The target is a bacterial type II toxin-antitoxin system HicB family antitoxin.

Target sequence: MIEYKGYIGVFEFNPDINLYHGTVINTHDMITFCGASTAELREEMQKSIEVYLEVCEEEGKAPDKPFSGTFEV

Starting antibody Fv, numbered sequentially along each chain: VH: EVQLLESGGGLVQPGGSLRLSCAASGFTLSSYDMNWVRQAPGKGLEWVSSIDKNGGSTYYADSLKGRFTISRDNSKNTLYLQMNSLRAEDTAVYYCARSDGGIFEIWGQGTLVTVSS VL: QSVLTQPPSASGTPGQRVTISCTGTSSKFRYYTNVSWYQQLPGTAPKLLIYGSKYRLSGVPNRFSGSKSGTSASLAISGLRSEDFADYYCGTADNSGTSAVFGGGTRLEIK

Nothing here is measured in a laboratory: structures and outcomes alike are computed.

The first design combines light-chain T33I in CDR-L1 with G52Q and Y55F in CDR-L2, and is expected to lower affinity for the target. Neither it nor the starting antibody docks reliably, so contacts cannot explain the loss. The starting antibody remains the parent sequence.

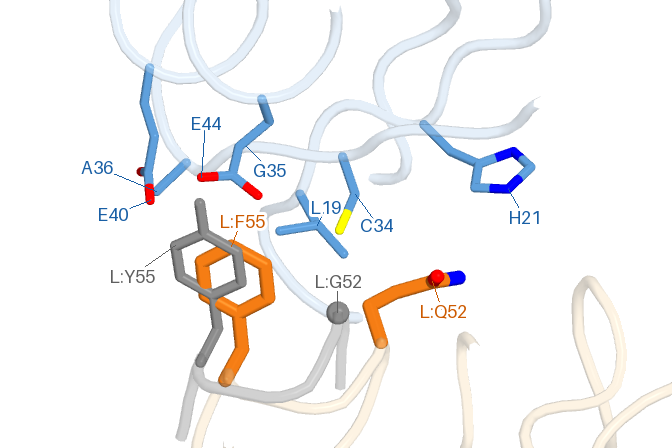
Light-chain Y55F and G52Q with target Leu19, Cys34 and Glu40; in close-ups, old side chains are gray, new ones orange and target residues blue. Only one of the repeated predictions is pictured each time, with dashes for its possible hydrogen bonds; the text follows the consensus of the predictions, so the two can differ.

Heavy-chain R98G in CDR-H3, with light-chain Y51L in the framework and Y55E, is a predicted loser for binding. The set removes a positive charge and two aromatic rings, but the placement stays too uncertain to blame any one change.

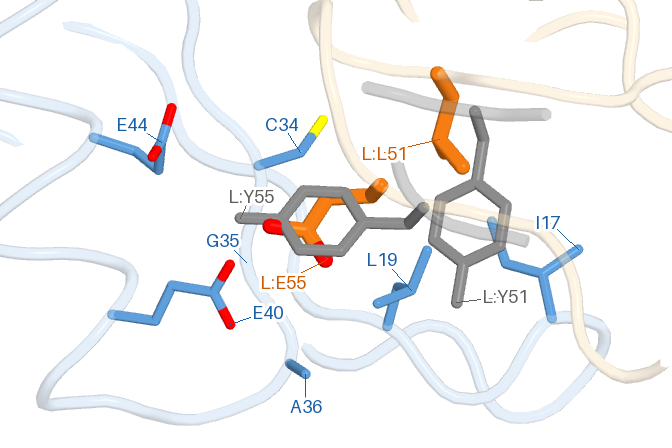
Light-chain Y55E and Y51L with target Ile17, Leu19 and Glu40.

Light-chain Y55L with L57F appears inconsequential for predicted binding. Moving an aromatic ring along CDR-L2 leaves the docking unresolved, and the pair is dropped.

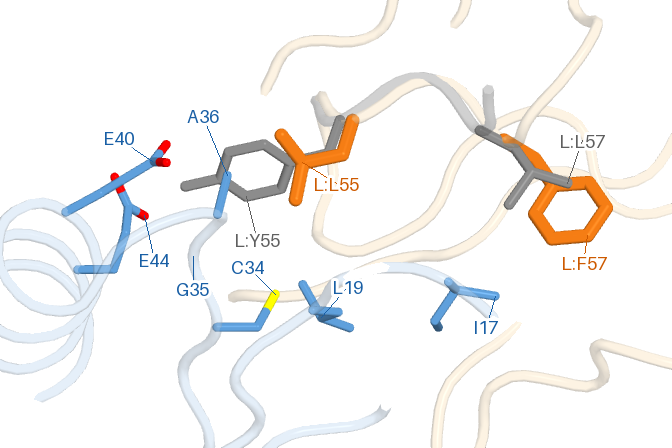
Light-chain Y55L and L57F with target Ile17, Leu19 and Glu40.

Light-chain Y31D with N34S, both within CDR-L1, disfavors binding in the model. One trades a ring for a carboxylate and the other shortens a polar side chain, with no dependable contacts to interpret.

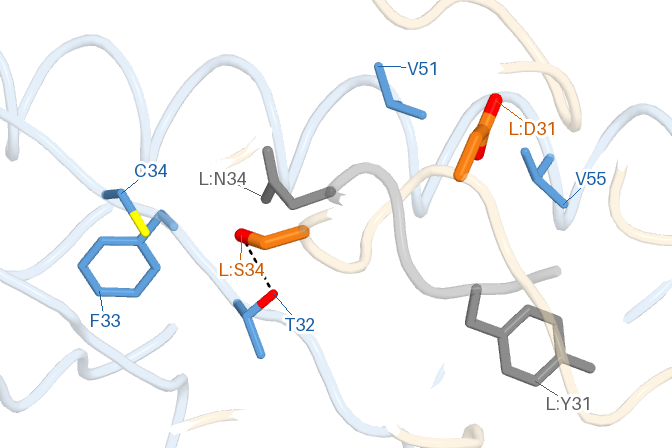
Light-chain Y31D and N34S with target Thr32, Val51 and Val55, the old binder laid onto the new pose.

Our calculations indicate that heavy-chain Y32F in CDR-H1 with light-chain R30K in CDR-L1 is neutral toward complex formation. These conservative mutations preserve ring and charge, and the binding mode remains undefined.

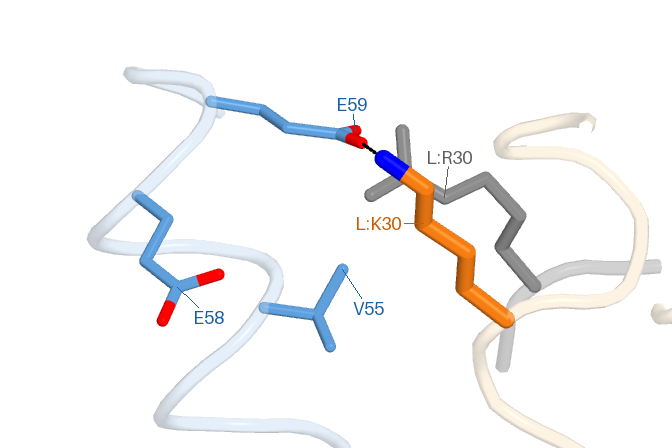
Light-chain R30K with target Val55, Glu58 and Glu59.

Heavy-chain G101S in CDR-H3 with light-chain S96N in CDR-L3 is expected to leave affinity about the same. The added polar groups yield no trustworthy pose, and the parent sequence is unchanged.

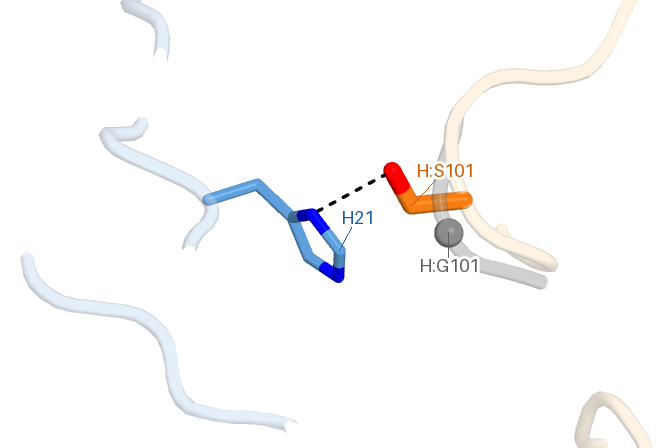
Heavy-chain G101S with target His21.

Light-chain S53I in CDR-L2 is a predicted winner for binding. The antibody now docks in a defined way, yet Ile53 makes no persistent contact with the target. The bulkier, branched side chain may act indirectly by shaping its loop. This design becomes the parent sequence.

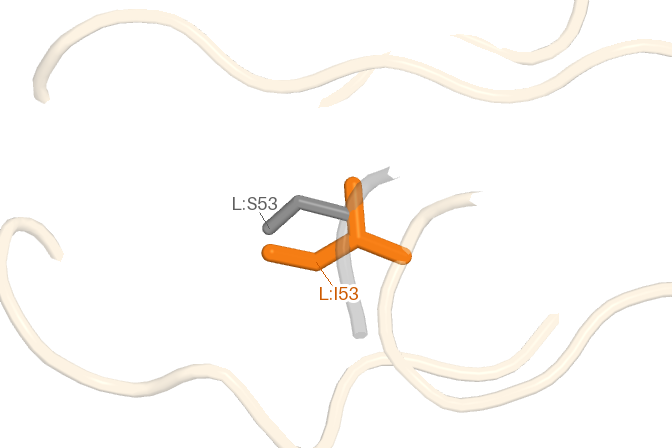
Light-chain S53I, with no target residue close enough to be drawn.

Light-chain N34H appears inconsequential for predicted binding. Asn34 only grazes target Thr32, whereas histidine hydrogen-bonds to it and lies against the strand residues His21, Thr32 and Cys34. Light-chain Ala93 also gains contact with target Met30. The extra contacts bring no clear benefit, and the design is not kept.

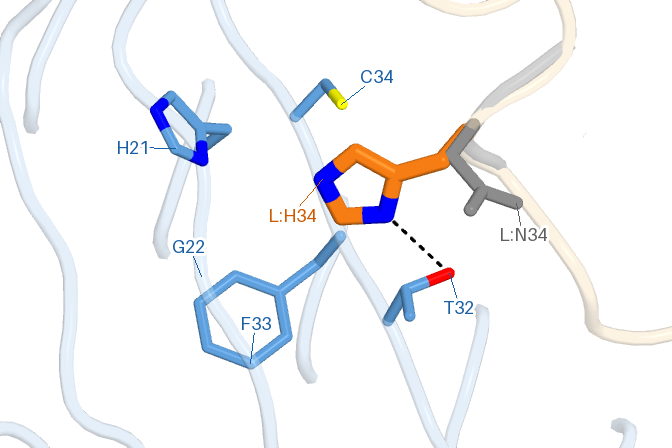
Light-chain N34H with target His21, Thr32 and Cys34.

Light-chain Y51H with Y55Q disfavors binding in the model. His51 preserves the tyrosine's hydrogen bond to the backbone of target Ile17 and its packing against Ile17 and Leu19. Gln55 still hydrogen-bonds to target Glu40 but gives up the ring's contact with Leu19, Gly35, Ala36 and Glu40. That lost packing is the likelier cause, although the mutations are not separated.

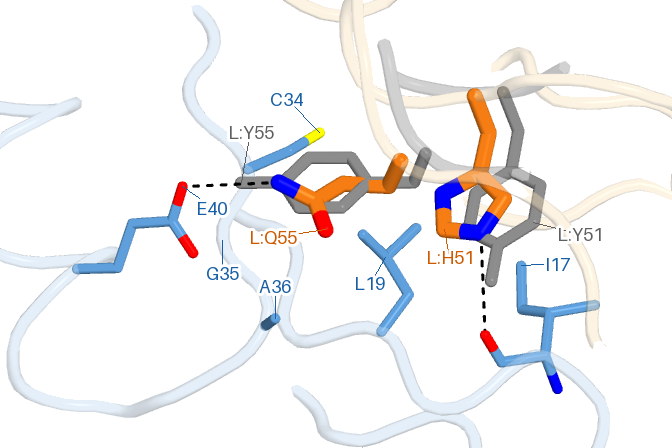
Light-chain Y55Q and Y51H with target Ile17, Leu19, Ala36 and Glu40.

Our calculations indicate that light-chain Y31N with K54R strongly disfavors complex formation, and the defined pose is lost. In the parent sequence, Tyr31 rests on a hydrophobic patch formed by target Ile31 and the helical Val51, Tyr52 and Val55, while Lys54 forms a salt bridge with target Glu40. Arginine retains the charge, so the small, polar asparagine is the more plausible culprit.

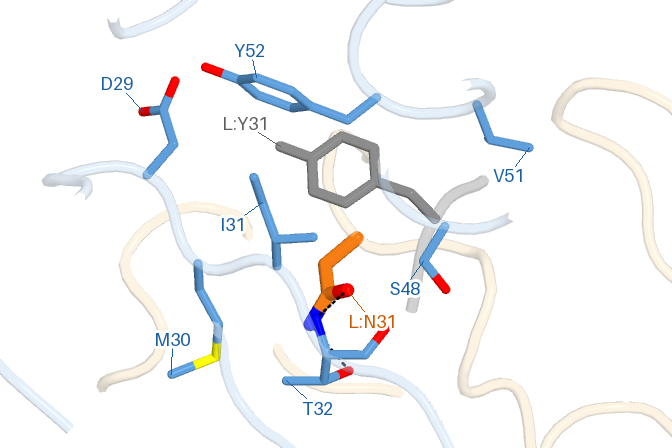
Light-chain Y31N with target Ile31, Val51 and Tyr52.

Heavy-chain K53S and E105G with light-chain Y51F are expected to lower affinity sharply. In CDR-H2, Lys53 pairs with target Glu12; in CDR-H3, Glu105 hydrogen-bonds to target Asn14, albeit near the like-charged Asp16. Phenylalanine lacks the hydroxyl that probably links Tyr51 to the target's Ile17 backbone. With all three polar groups gone, docking becomes unreliable, and their shares of the loss are unknown.

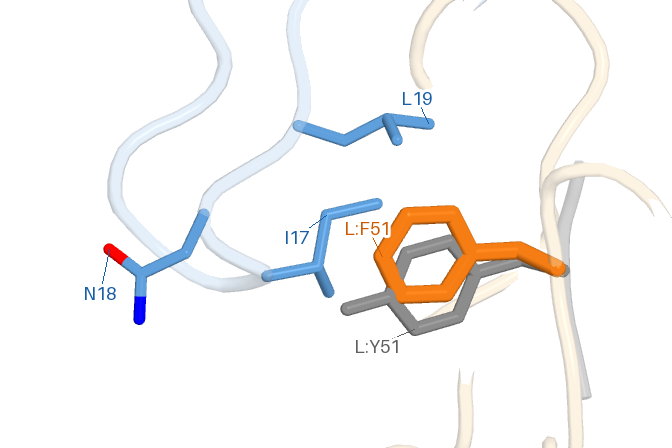
Light-chain Y51F with target Ile17 and Leu19, the variant laid onto the earlier design's pose.

Light-chain Y55K alone is predicted to be a heavy loser for binding. Lysine could in principle pair with target Glu40, yet no settled pose survives. A flexible, charged chain apparently cannot replace a ring that covers target Leu19, Gly35 and Ala36 while hydrogen-bonding to Glu40.

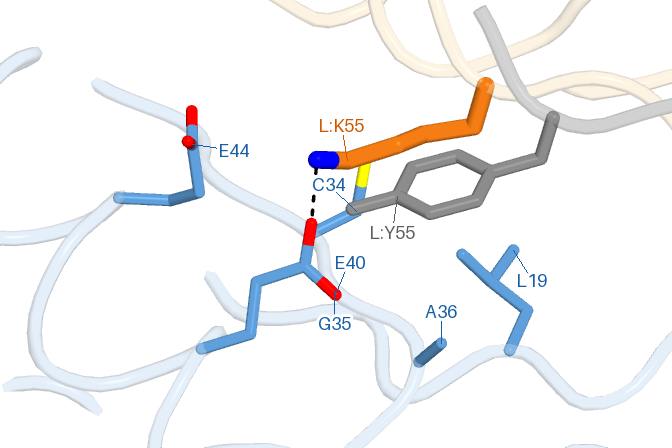
Light-chain Y55K with target Leu19, Ala36 and Glu40.

Heavy-chain G101D with light-chain Y31D and L57Y appears highly detrimental to predicted binding, leaving the docking uncertain. In the parent sequence, Gly101 skims target His21, Leu57 contacts target Ile17, and Tyr31 covers the hydrophobic patch. Aspartate suits that patch poorly, and two new carboxylates may be repelled by this acidic target, but neither effect is isolated.

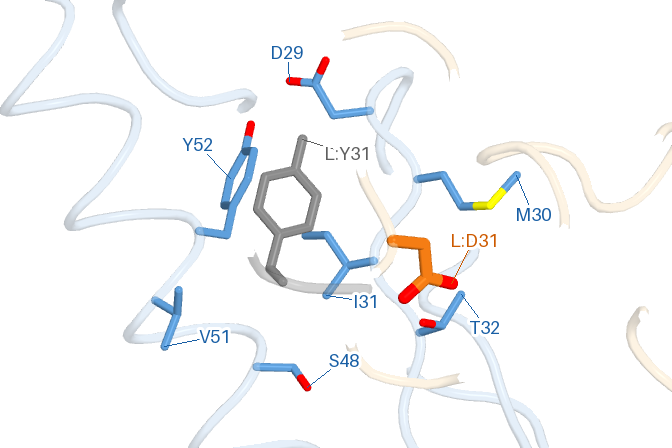
Light-chain Y31D with target Ile31, Val51 and Tyr52, the variant laid onto the earlier design's pose.

Light-chain Y55W, within CDR-L2, strongly disfavors binding in the model. The pose is lost even though the residue stays aromatic. Tryptophan is larger and lacks the hydroxyl, which suggests that this site needs both tyrosine's shape and its hydrogen bond to target Glu40.

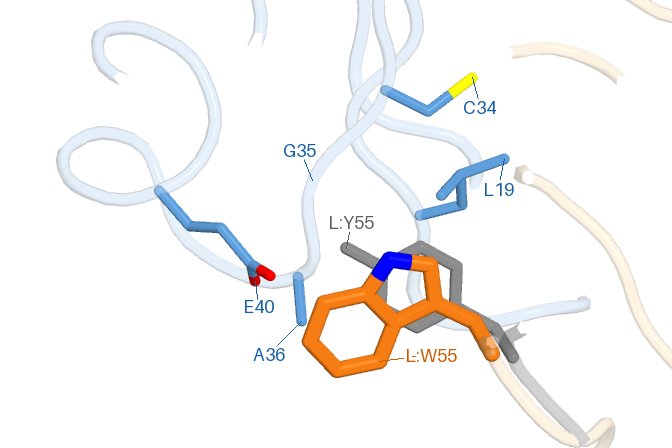
Light-chain Y55W with target Leu19, Gly35 and Glu40.

Our calculations indicate that heavy-chain R98I is neutral toward complex formation. Arg98 forms a salt bridge with Asp16 in a target loop, while isoleucine has no lasting target contact. The bridge therefore seems dispensable, but with no gain the parent sequence keeps arginine.

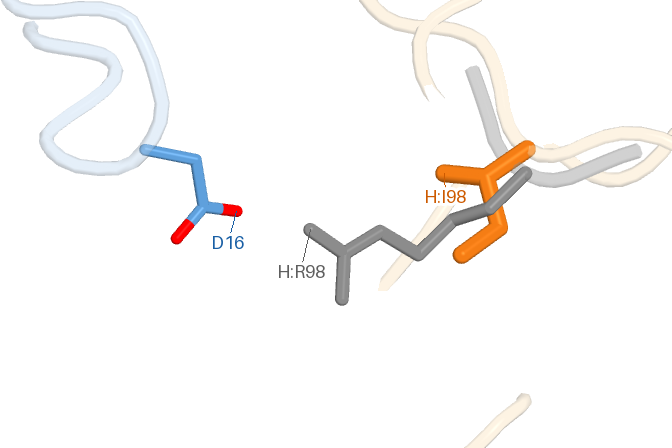
Heavy-chain R98I with target Asp16.

Light-chain N34H, together with G97P and A100G in CDR-L3, is expected to raise affinity. His34 turns a glancing contact with target Thr32 into packing and a hydrogen bond. Pro97 reaches target Met30, which glycine did not engage, and may stiffen the loop; position 100 stays clear of the target. Since N34H alone is neutral, the CDR-L3 mutations probably contribute, singly or in combination. All three enter the parent sequence.

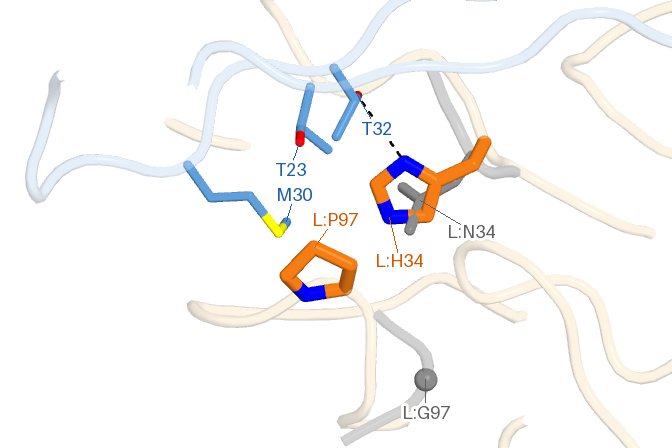
Light-chain N34H and G97P with target Met30 and Thr32.

Heavy-chain G101P with light-chain Y51R and Y55E is predicted to be a severe loser for binding, and has no reliable pose. Charged side chains replace both tyrosines that cover target Leu19, and Glu55 would face target Glu40 with like charge. Proline may also distort CDR-H3 beside target His21, so the cause cannot be narrowed to one mutation.

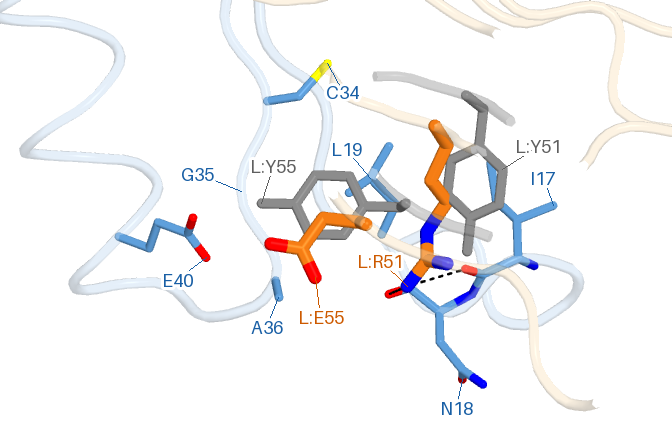
Light-chain Y55E and Y51R with target Ile17, Leu19 and Glu40.

Heavy-chain G101S with light-chain V35I in CDR-L1 appears beneficial to predicted binding. Serine adds a hydrogen bond to target His21, which glycine only brushes. Residue 35 stays off the target, but the adjacent light-chain His34 gains packing against target Phe33. Either mutation could be responsible; the earlier neutral design containing G101S lacked a defined pose and says little about this contact. Both are kept.

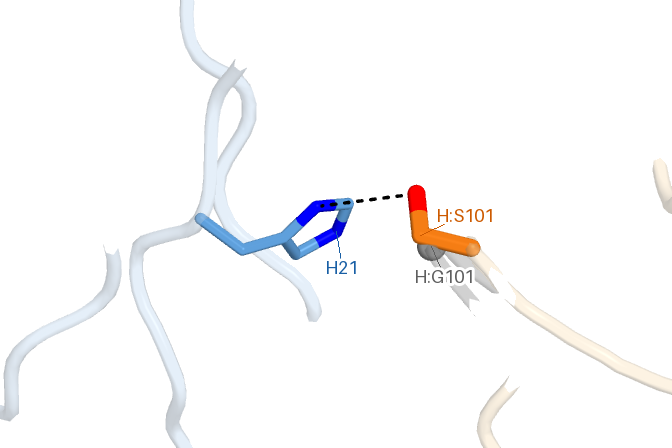
Heavy-chain G101S with target His21.

This last design is the best overall, carrying heavy-chain G101S and light-chain N34H, V35I, S53I, G97P and A100G. It has a confidently modelled interface and is predicted to bind far better than the starting antibody.

Final sequence: VH: EVQLLESGGGLVQPGGSLRLSCAASGFTLSSYDMNWVRQAPGKGLEWVSSIDKNGGSTYYADSLKGRFTISRDNSKNTLYLQMNSLRAEDTAVYYCARSDSGIFEIWGQGTLVTVSS VL: QSVLTQPPSASGTPGQRVTISCTGTSSKFRYYTHISWYQQLPGTAPKLLIYGIKYRLSGVPNRFSGSKSGTSASLAISGLRSEDFADYYCGTADNSPTSGVFGGGTRLEIK

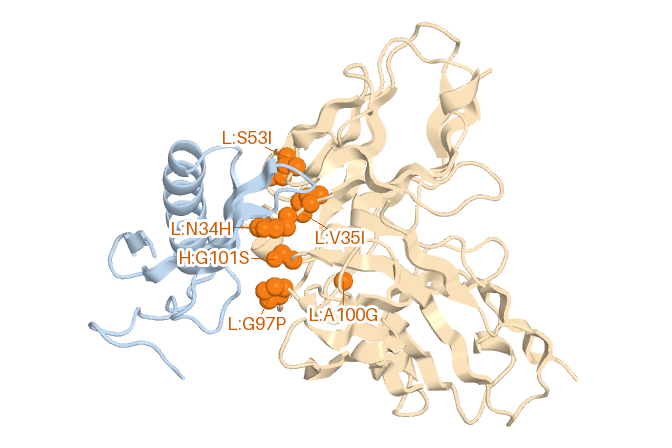
The final complex, with the target pale blue, the binder pale orange and side chains that differ from the start as orange spheres.

The predictions favor an interface built on light-chain tyrosines. The firmest evidence is for Tyr55, which covers target Leu19, Gly35 and Ala36 and hydrogen-bonds to Glu40 and the Ala36 backbone. Tyr31 on the target's Ile31, Val51, Tyr52 and Val55 patch and Tyr51 on its Ile17 and Leu19 also seem important, though each is mutated only alongside other residues. Between these sites, light-chain Thr33 and His34 lie along the target strand at Thr32 and Phe33, with Thr33 supplying hydrogen bonds. Light-chain Tyr32 and Pro97 offer nonpolar surface to target Met30, and heavy-chain Asp100 and Ser101 offer short polar side chains to target His21. Isoleucine at light-chain 53 is favored despite making no steady contact.

Positive charges complement the target's acidic residues: heavy-chain Lys53 meets Glu12, light-chain Lys54 meets Glu40, and light-chain Arg30 meets Glu54 and Glu58, although the bridge from heavy-chain Arg98 to Asp16 looks optional. The predictions argue against lysine or tryptophan at light-chain 55 and, less directly, against replacing the interface tyrosines with small polar or charged residues, or stripping several polar contacts at once.